The target is bL17, a protein of the large ribosomal subunit of Helicobacter hepaticus. The site in question is a patch of helices and their adjoining loops, and the binder is a 121-residue nanobody.

Target sequence: MRHRHGYRKLGRTSAHRKALLKNLAIALIEYGKIEIGVFKAKELQSYIEKLITAARSGDLNAHRYVFAYLQNKSATKKLITEIAPKYASRNGGYTRIQRTRLRRGDASQMAIIELV

Starting nanobody: QVQLVESGGGMVQPGGSLRLSCAASGFTFSDYNMSWVRRAPGKGPEWVSTIYTYENLISYADSVKGRFTISRDNAKNTLYLQMNSLKPEDTALYYCARLAKRPRRTGYDHWGQGTQVTVSS

Predicted complex (target, then binder):
């Protein structure tokens, strides 16, 4: 491969992005909804919905898979035993993003992401 | 072939109790996670409770927690739902559903025909 794919974002790395998404996912699991920048909400939506789909089986493989991403026992248990069972009758569409306000300081578009 | 047959529904007054049963056949019952799902008139399916094979985990919807108890008897291939302190909003067709081991369009791969529960005020 001789060409760069995509572009370079200053101030963010793959490891930093993964850690941020992990922490936001844990917060969404704990609180059911959170307010963040709209683009981050879209990234989180993809991240969490993949985990919910895997969590629906509730078996050992689901526990291992979810824990590998969240690295948090409490959040993993809550996702598998309290959150994911509600969505076993559908595939995807577990969250909703709703634009809210502009953030003070930088005027970034904010949104609420919530479990539906 | 896989069959799930619910029974034990009926009419009951608010505050009453019912016990639902689901007879399973055509598969190794003890290998599968099982759920109760209900459908009220004019509504889509609402998850009620799941009993898992892994570590005997059990989950309940918030709306039924403390009132309903899921259980299974693997020797009899039967899933149960004990429903206490019934409310008019519990009126629904109650389905026994088997969770798929492999994800597809839905998490359930087989359903029974349902048993009607009616809680009349």
């Amino acid at each position: 491969m001789r060409h760069r794919h995509g572009y370079r974002k200053l101030g963010r790395t793959s490891a930093h992005r993964k850690a941020l998404l992990k922490n936001l996912a844990i917060a969404l699991i704990e609180y059911g909804k959170i307010e963040i920048g709209v683009f981050k909400a879209k990234e989180l939506q993809s991240y969490i919905e993949k985990l919910i789909t895997a969590a629906r089986s509730g078996d050992l493989n689901a526990h291992r898979y979810v824990f590998a991403y969240l690295q948090n026992k409490s959040a993993t248990k809550k996702l598998i035993t309290e959150i994911a069972p509600k969505y076993a009758s559908r595939n995807g569409g577990y969250t909703r993003i709703q634009r809210t306000r502009l953030r003070r300081g930088d005027a970034s578009q904010m949104a609420i992401i919530e479990l539906v | 072939q896989v069959q799930l047959v619910e029974s034990g529904g009926g009419m009951v007054q608010p505050g009453g109790s019912l016990r639902l049963s689901c007879a399973a056949s055509g598969f190794t019952f003890s290998d599968y996670n099982m759920s109760w799902v209900r459908r009220a008139p004019g509504k889509g399916p609402e998850w009620v409770s799941t009993i898992y094979t892994y570590e005997n985990l059990i989950s309940y919807a918030d709306s039924v927690k403390g009132r309903f108890t899921i259980s299974r008897d693997n020797a009899k291939n039967t899933l149960y739902l004990q429903m206490n302190s019934l409310k008019p909003e519990d009126t629904a067709l109650y389905y026994c559903a088997r969770l798929a081991k492999r994800p597809r369009r839905t998490g359930y791969d087989h359903w029974g025909q349902g048993t009607q529960v009616t809680v009349s005020s």

Residues are numbered sequentially along each chain, not by an antibody scheme. All structures and binding effects here are computed, not measured.

At the start, the binder's CDR1 and CDR2 loops meet the target around Ser57 to His63, and CDR2 also reaches target Ile80 and Thr81. Framework Trp47 rests on target Pro85 and Lys86, while CDR3 meets target Ala88. Each step alters the parent sequence, meaning the best design so far, and only improvements are carried forward. Substituted residues are always the binder's, and the partners they touch are the target's.

We begin with Arg105 to Gly and Thr106 to Ser, in CDR3. The arginine only brushes Arg56, Arg90 and Asn91, and the threonine brushes Arg56 and Ala88. The pair leaves predicted potency about the same, so the parent sequence stays. Gly105 hydrogen-bonds to Arg56 through its backbone, a contact that needs no long side chain.

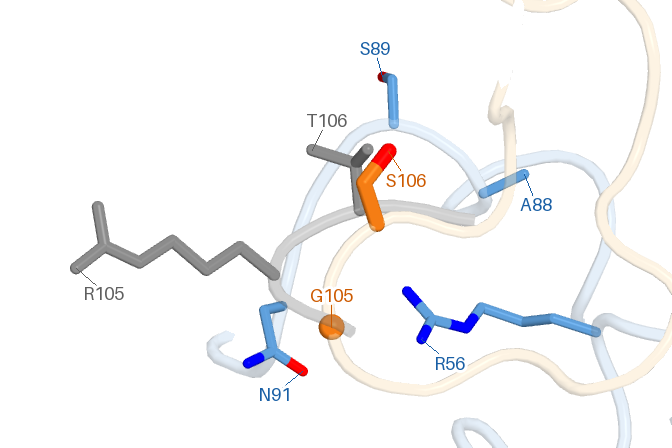
Arg105 to Gly and Thr106 to Ser, with old side chains gray, new ones orange, and target Arg56, Ala88, Ser89 and Asn91 blue. Here and below, any dashes link polar atoms that lie close in one sampled model; the text goes by what most predictions agree on, which may be fewer bonds.

Next come Asn33 to Leu in CDR1 and Tyr108 to Asn in CDR3. Asn33 hydrogen-bonds to the backbone of Ser57, and Tyr108 lies against Ala88. With both introduced, the computed verdict is severe impairment. The binder cannot be placed reliably; losing either the polar bond or the aromatic packing could be responsible.

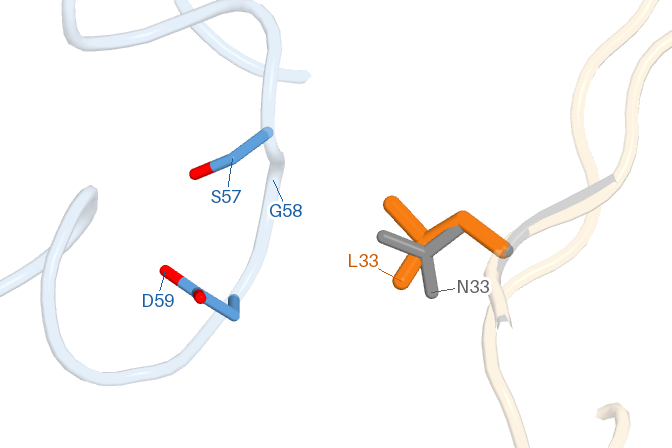
Asn33 to Leu, overlaid on the parent's pose, beside target Ser57, Gly58 and Asp59.

Leu57 to Arg changes a CDR2 residue that grazes His63 and Thr81, while Gly107 to Ala changes a CDR3 residue bonded backbone to backbone with Ala88. Given these, the binder is predicted to bind better, and both enter the parent sequence. Arg57 leans on Lys77. Ala107 keeps the backbone bond and adds packing against Arg56 and Ala88, and binder Pro103 now meets target Ser57. The new methyl group plausibly fills a small gap, though either substitution could supply the gain.

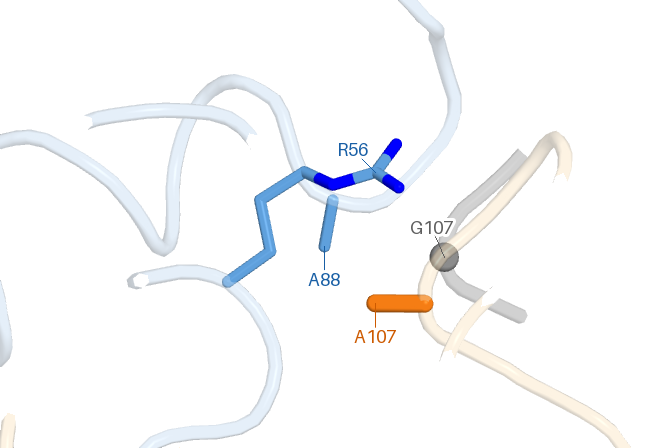
Gly107 to Ala, with target Arg56 and Ala88.

In CDR3, Leu99 to Gly removes a side chain that skims Arg56 and Ser57, and Arg105 to Phe replaces a residue whose backbone now bonds to Arg56. For this pair, predicted binding is much lower. No dependable pose emerges, so contacts cannot explain why, but glycine may loosen the loop.

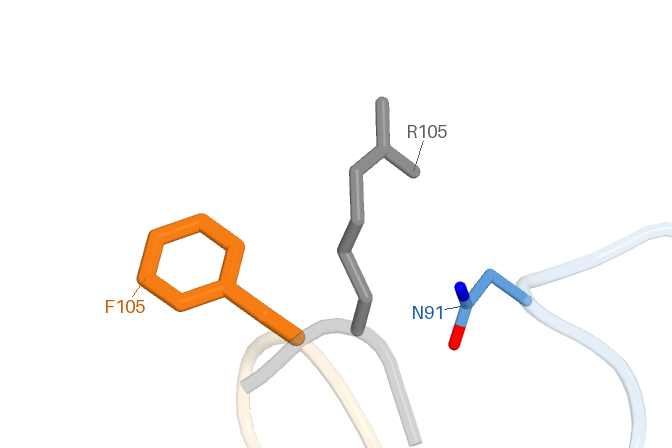
Arg105 to Phe, with target Asn91.

Tyr54 to His alters a CDR2 ring resting on Leu60 and His63, and comes with Arg105 to Lys at the backbone link to Arg56. The prediction flags this variant as probably looser than the parent sequence. Lys105 keeps the link, but His54 hardly reaches Leu60, and binder Pro103 leaves target Ser57. A smaller, more polar ring seems to cover this patch less well.

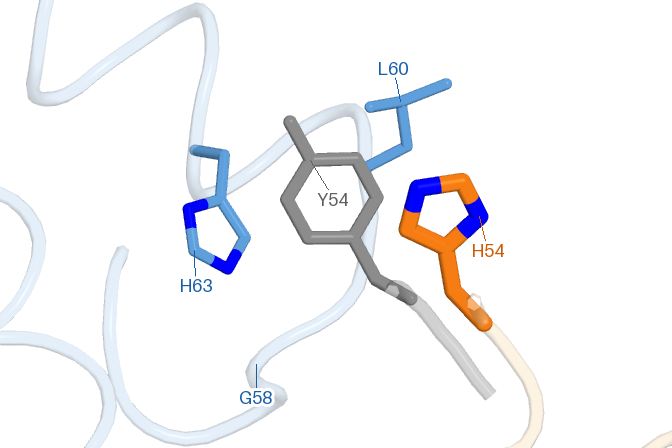
Tyr54 to His, with target Gly58, Leu60 and His63.

The next step pairs Arg57 to Glu, at the Lys77 contact, with Ala107 to Gly, removing the methyl beside Arg56 and Ala88. Here, modelled binding gets worse. Glu57 forms a salt bridge with Lys77 and touches Thr81, but Gly107 retains only its backbone bond, and binder Arg105 loses its bond to Arg56. An attractive charge pair apparently does not make up for the losses in CDR3.

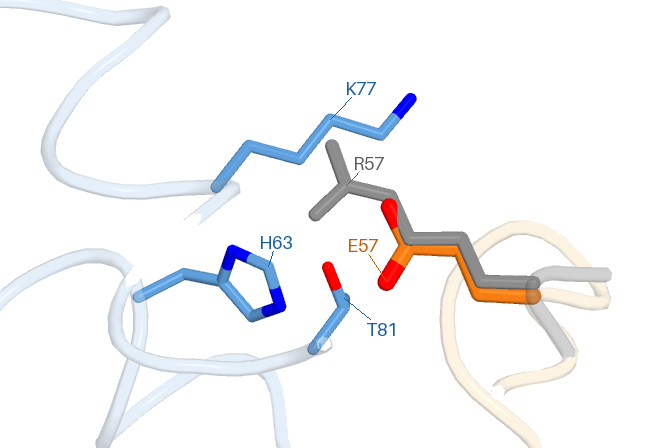
Arg57 to Glu, with target His63, Lys77 and Thr81.

Asn33 to Ser and Arg105 to Pro change residues that hydrogen-bond to Ser57 and Arg56, respectively. Together they render the binder more potent in the prediction, and both are kept. Ser33 only grazes Ser57, while Pro105 preserves the backbone bond and settles against Asn91. Binder Tyr54 and Thr106 gain packing with Asp59 and Arg90, respectively, though binder Arg57 and Pro103 lose theirs. Proline may steady the loop, but its effect is not isolated.

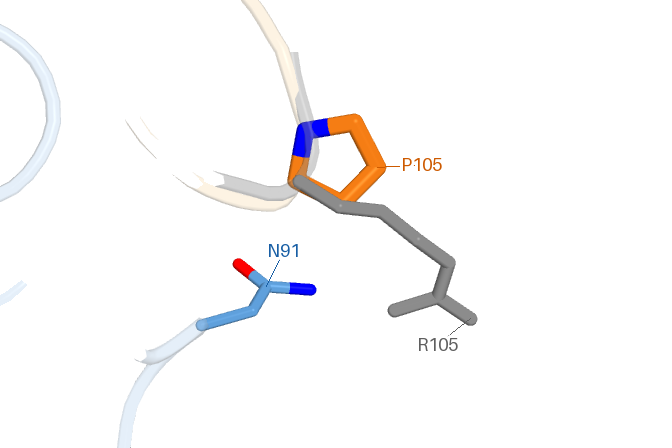
Arg105 to Pro, with target Asn91.

Leu99 to Tyr and Thr106 to Tyr put rings where leucine contacts Ser57 and threonine contacts Ser89 and Arg90. If both go in, the expected result is impaired binding. Each tyrosine keeps those partners, with Tyr99 adding Arg56 and Tyr106 adding Asn91, so the contacts do not explain the decline.

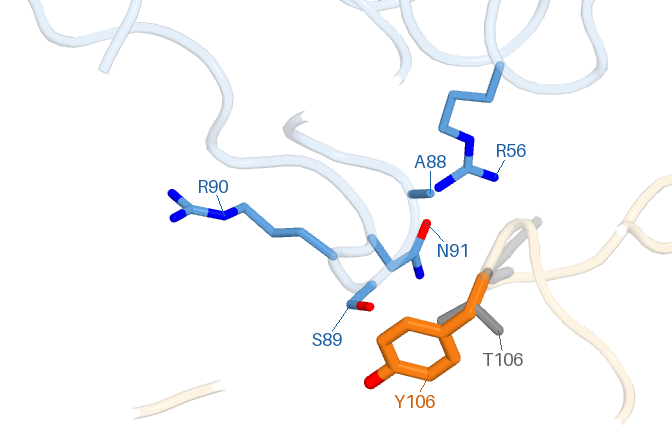
Thr106 to Tyr, with target Arg56, Ala88, Ser89, Arg90 and Asn91.

Pro105 to Asn replaces the ring against Asn91, and Tyr108 to Ser replaces the one against Ala88 and Ser89. With these, the binder is expected to bind far worse. Asn105 keeps just the backbone bond, Ser108 scarcely reaches Ala88, and binder Thr106 comes off Arg90. Serine is probably too small to stand in for tyrosine.

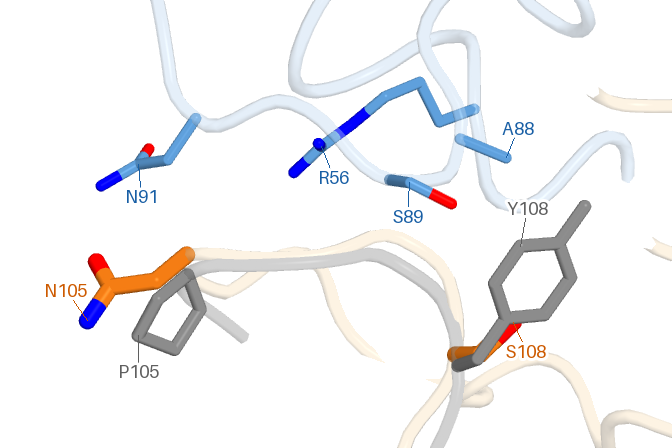
Pro105 to Asn and Tyr108 to Ser, with target Arg56, Ala88, Ser89 and Asn91.

Pro105 to Gly and Thr106 to Ser trim the side chains lying along Ser89, Arg90 and Asn91. Predicted binding is about steady, and the parent sequence stands. Gly105 still bonds to Arg56, while Ser106 touches Ser89 and hydrogen-bonds to the backbone of Ala88. That bond may offset the losses, which include binder Leu99's packing and binder Arg104's backbone bond to Arg56. Contact with Arg90 and Asn91 looks dispensable.

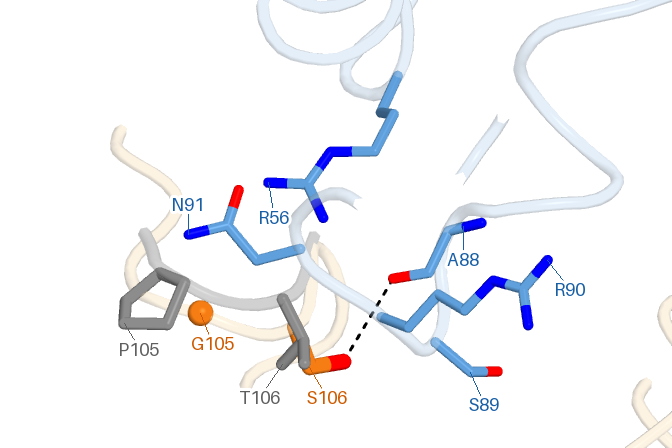
Pro105 to Gly and Thr106 to Ser, with target Arg56, Ala88, Ser89, Arg90 and Asn91.

Ser59 to Leu and Ala107 to Ile enlarge two small residues. Ser59, in CDR2, sits against Thr81 and hydrogen-bonds to its backbone; Ala107 nestles by Arg56 and Ala88. This variant is flagged as probably much looser in the prediction, and its pose is uncertain. Leucine cannot make serine's side-chain bond, and either bulky group might crowd the interface.

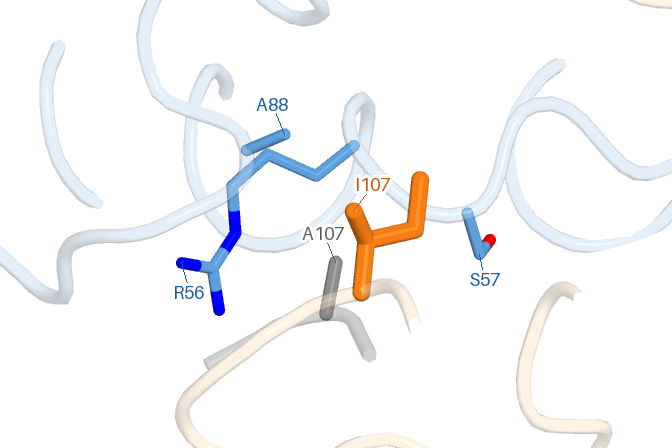
Ala107 to Ile, with target Arg56, Ser57 and Ala88.

Pro105 to Asp and Ala107 to Ser bring polar groups to the proline's contact with Asn91 and the alanine's with Arg56 and Ala88. When it comes to this pair, computed binding gets worse. Their backbone bonds survive, but packing with Asn91 and Arg56 goes. Binder Pro45 and Thr106 also lose contacts, while Pro103 regains Ser57. As with glycine at 107, losing the fit against Arg56 may matter.

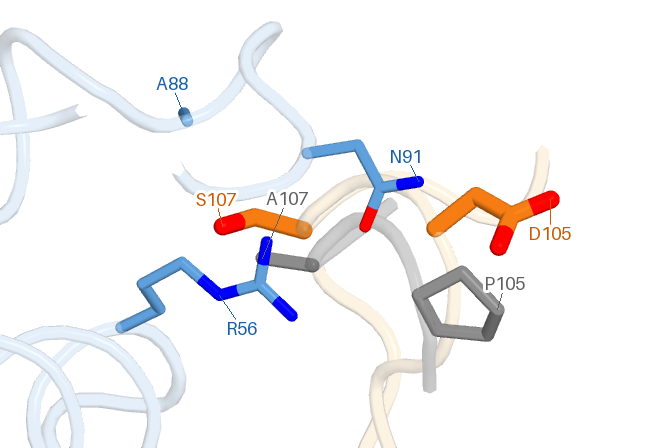
Pro105 to Asp and Ala107 to Ser, with target Arg56, Ala88 and Asn91.

Ser59 to Asn revisits the Thr81 contact, alongside Arg104 to Tyr, where the binder's backbone bonds to Arg56. These substitutions make the binder far less potent by prediction. There is no trustworthy pose to inspect, but position 59 may need serine's short reach as well as its polarity.

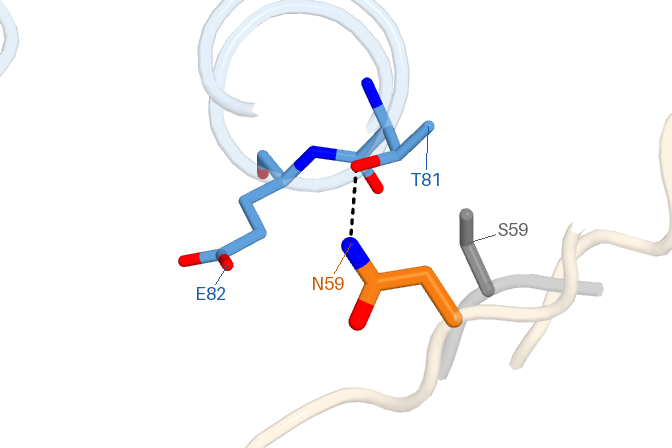
Ser59 to Asn, with target Thr81 and Glu82.

Leu99 to Val shortens the side chain on Ser57, and Thr106 to Asp puts a charge where threonine meets Ser89 and Arg90. The modelled verdict is impairment. Val99 still contacts Ser57, but Asp106 only skims the target, and binder Pro105 leaves Asn91. One possible cost is a carboxylate near the interface without a good partner.

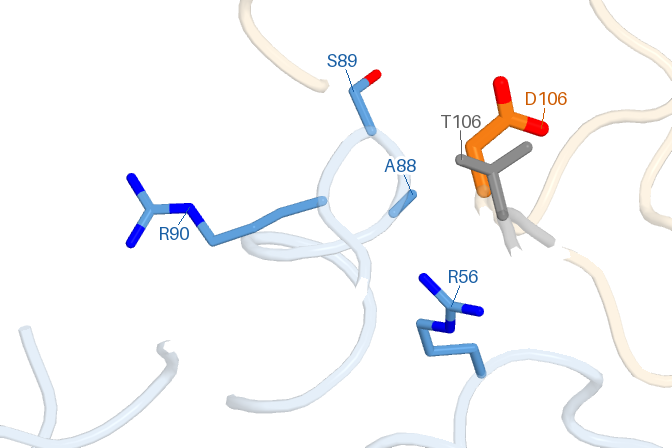
Thr106 to Asp, with target Arg56, Ala88, Ser89 and Arg90.

Arg104 to Asp reverses the charge at a backbone link to Arg56, and Tyr108 to Met removes the ring on Ala88 and Ser89. Given both, the binder is predicted to bind much worse, with no reliable placement. Flexible methionine may be a poor replacement for a flat ring, though the charge reversal could also contribute.

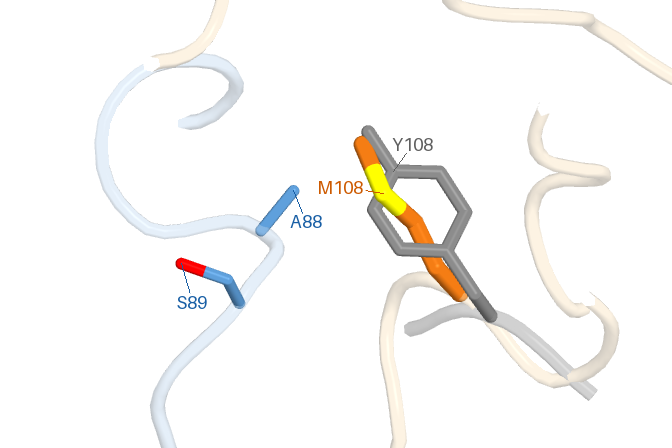
Tyr108 to Met, with target Ala88 and Ser89.

Tyr54 to His and Ser59 to Leu now appear together, replacing the tyrosine on Asp59, Leu60 and His63 and the serine on Thr81. For this combination, expected binding is far lower. The pose is unresolved, plausibly because CDR2 loses its footing at both places.

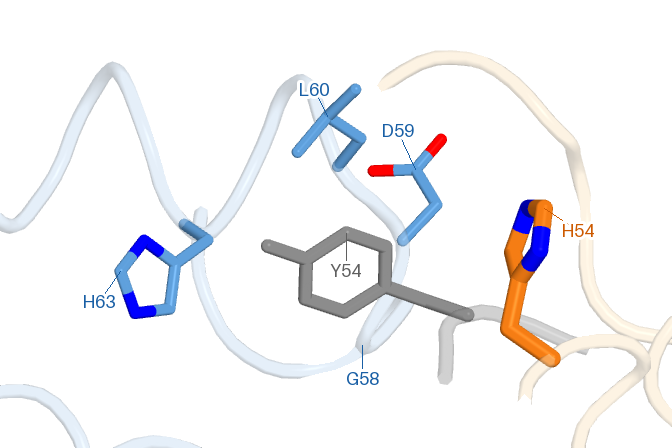
Tyr54 to His, with target Gly58, Asp59, Leu60 and His63.

Thr106 to Lys lengthens the residue on Ser89 and Arg90, and Tyr108 to Trp widens the ring on Ala88 and Ser89. The calculation marks this as probably far looser than the parent sequence. Lys106 only brushes Arg56 and Ala88, and binder Pro45 loses Ser89, yet Trp108 keeps tyrosine's partners. These modest shifts do not account for so large a drop.

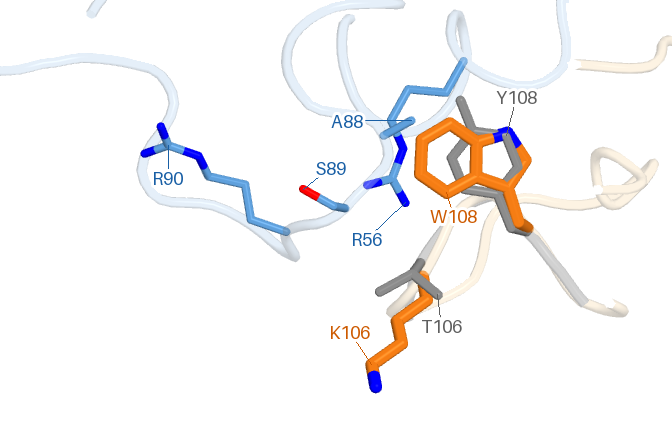
Thr106 to Lys and Tyr108 to Trp, with target Arg56, Ala88, Ser89 and Arg90.

Tyr52 to Thr removes a CDR2 ring that touches Gly58 and hydrogen-bonds to the backbone of Ile80, while Thr106 to Ser trims the residue on Ser89 and Arg90. This time predicted binding gets better, and both join the parent sequence. Thr52 keeps only Gly58, Ser106 touches the target lightly, and binder Pro45 and Leu99 lose their packing. However, binder Ser33 now bonds to the backbone of Ser57, Tyr54 bonds backbone to backbone with Gly58, and Arg57 returns to Lys77. A smaller residue at 52 may let its neighbours settle closer, though the two substitutions are not separated.

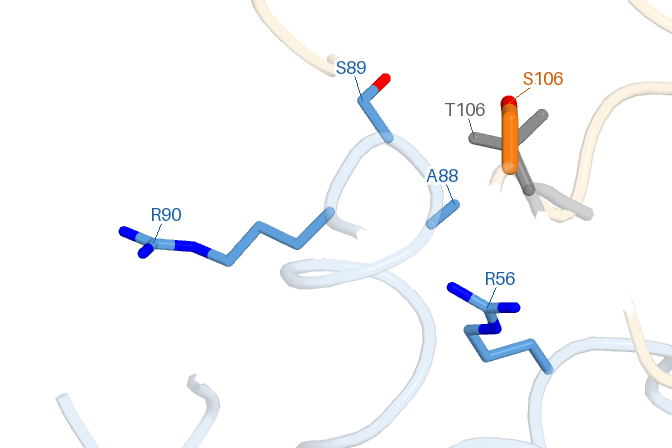
Thr106 to Ser, with target Arg56, Ala88, Ser89 and Arg90.

Ser33 to Thr and Ser106 to Thr each add a methyl group, one at the bond to Ser57 and one at the light contact with Arg56, Ala88 and Ser89. They leave predicted potency far lower. Thr33 keeps its bond and adds packing against Ser57, Thr106 remains peripheral, and binder Pro105 loses its backbone bond to Arg56. The added bulk may nudge CDR3 out of position.

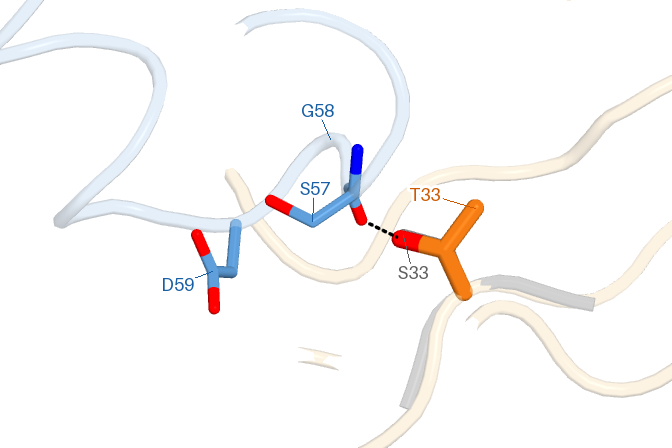
Ser33 to Thr, with target Ser57, Gly58 and Asp59.

The best design overall carries Asn33 to Ser, Tyr52 to Thr, Leu57 to Arg, Arg105 to Pro, Thr106 to Ser and Gly107 to Ala. It is predicted to bind far better than the start, with moderate confidence in the modelled interface.

Final sequence: QVQLVESGGGMVQPGGSLRLSCAASGFTFSDYSMSWVRRAPGKGPEWVSTITTYENRISYADSVKGRFTISRDNAKNTLYLQMNSLKPEDTALYYCARLAKRPRPSAYDHWGQGTQVTVSS

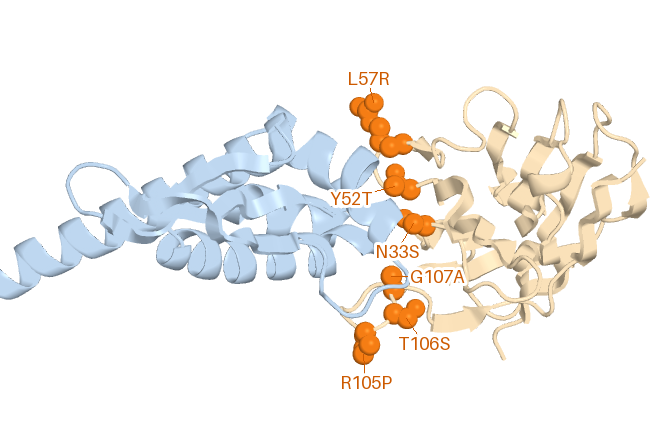
The final complex, with the target pale blue, the binder pale orange, and side chains that differ from the start as orange spheres.

So what does this target want? Because substitutions come in pairs, preferences at single positions are inferences. Along target Ser57 to His63, the predictions favor small polar residues at binder positions 33 and 52, beside a tyrosine at 54. On the helical surface from target Lys77 to Lys86, they favor binder Arg57 and a short, hydrogen-bonding Ser59, with Trp47 and Thr50 supplying further packing.

In CDR3, the predictions favor backbone bonds from positions 104 and 105 to target Arg56, and from 107 to target Ala88. The side chains that suit this arrangement are compact: proline or glycine at 105, serine or in some settings threonine at 106, and alanine at 107, followed by tyrosine at 108.

The predictions argue against enlarging binder positions 59 or 107, putting leucine or threonine at 33, adding bulk or charge at 106, and replacing Tyr54, Leu99, Arg104 or Tyr108. On this surface they favor a close backbone fit, and an extra salt bridge or more side-chain contact is no guarantee of a gain.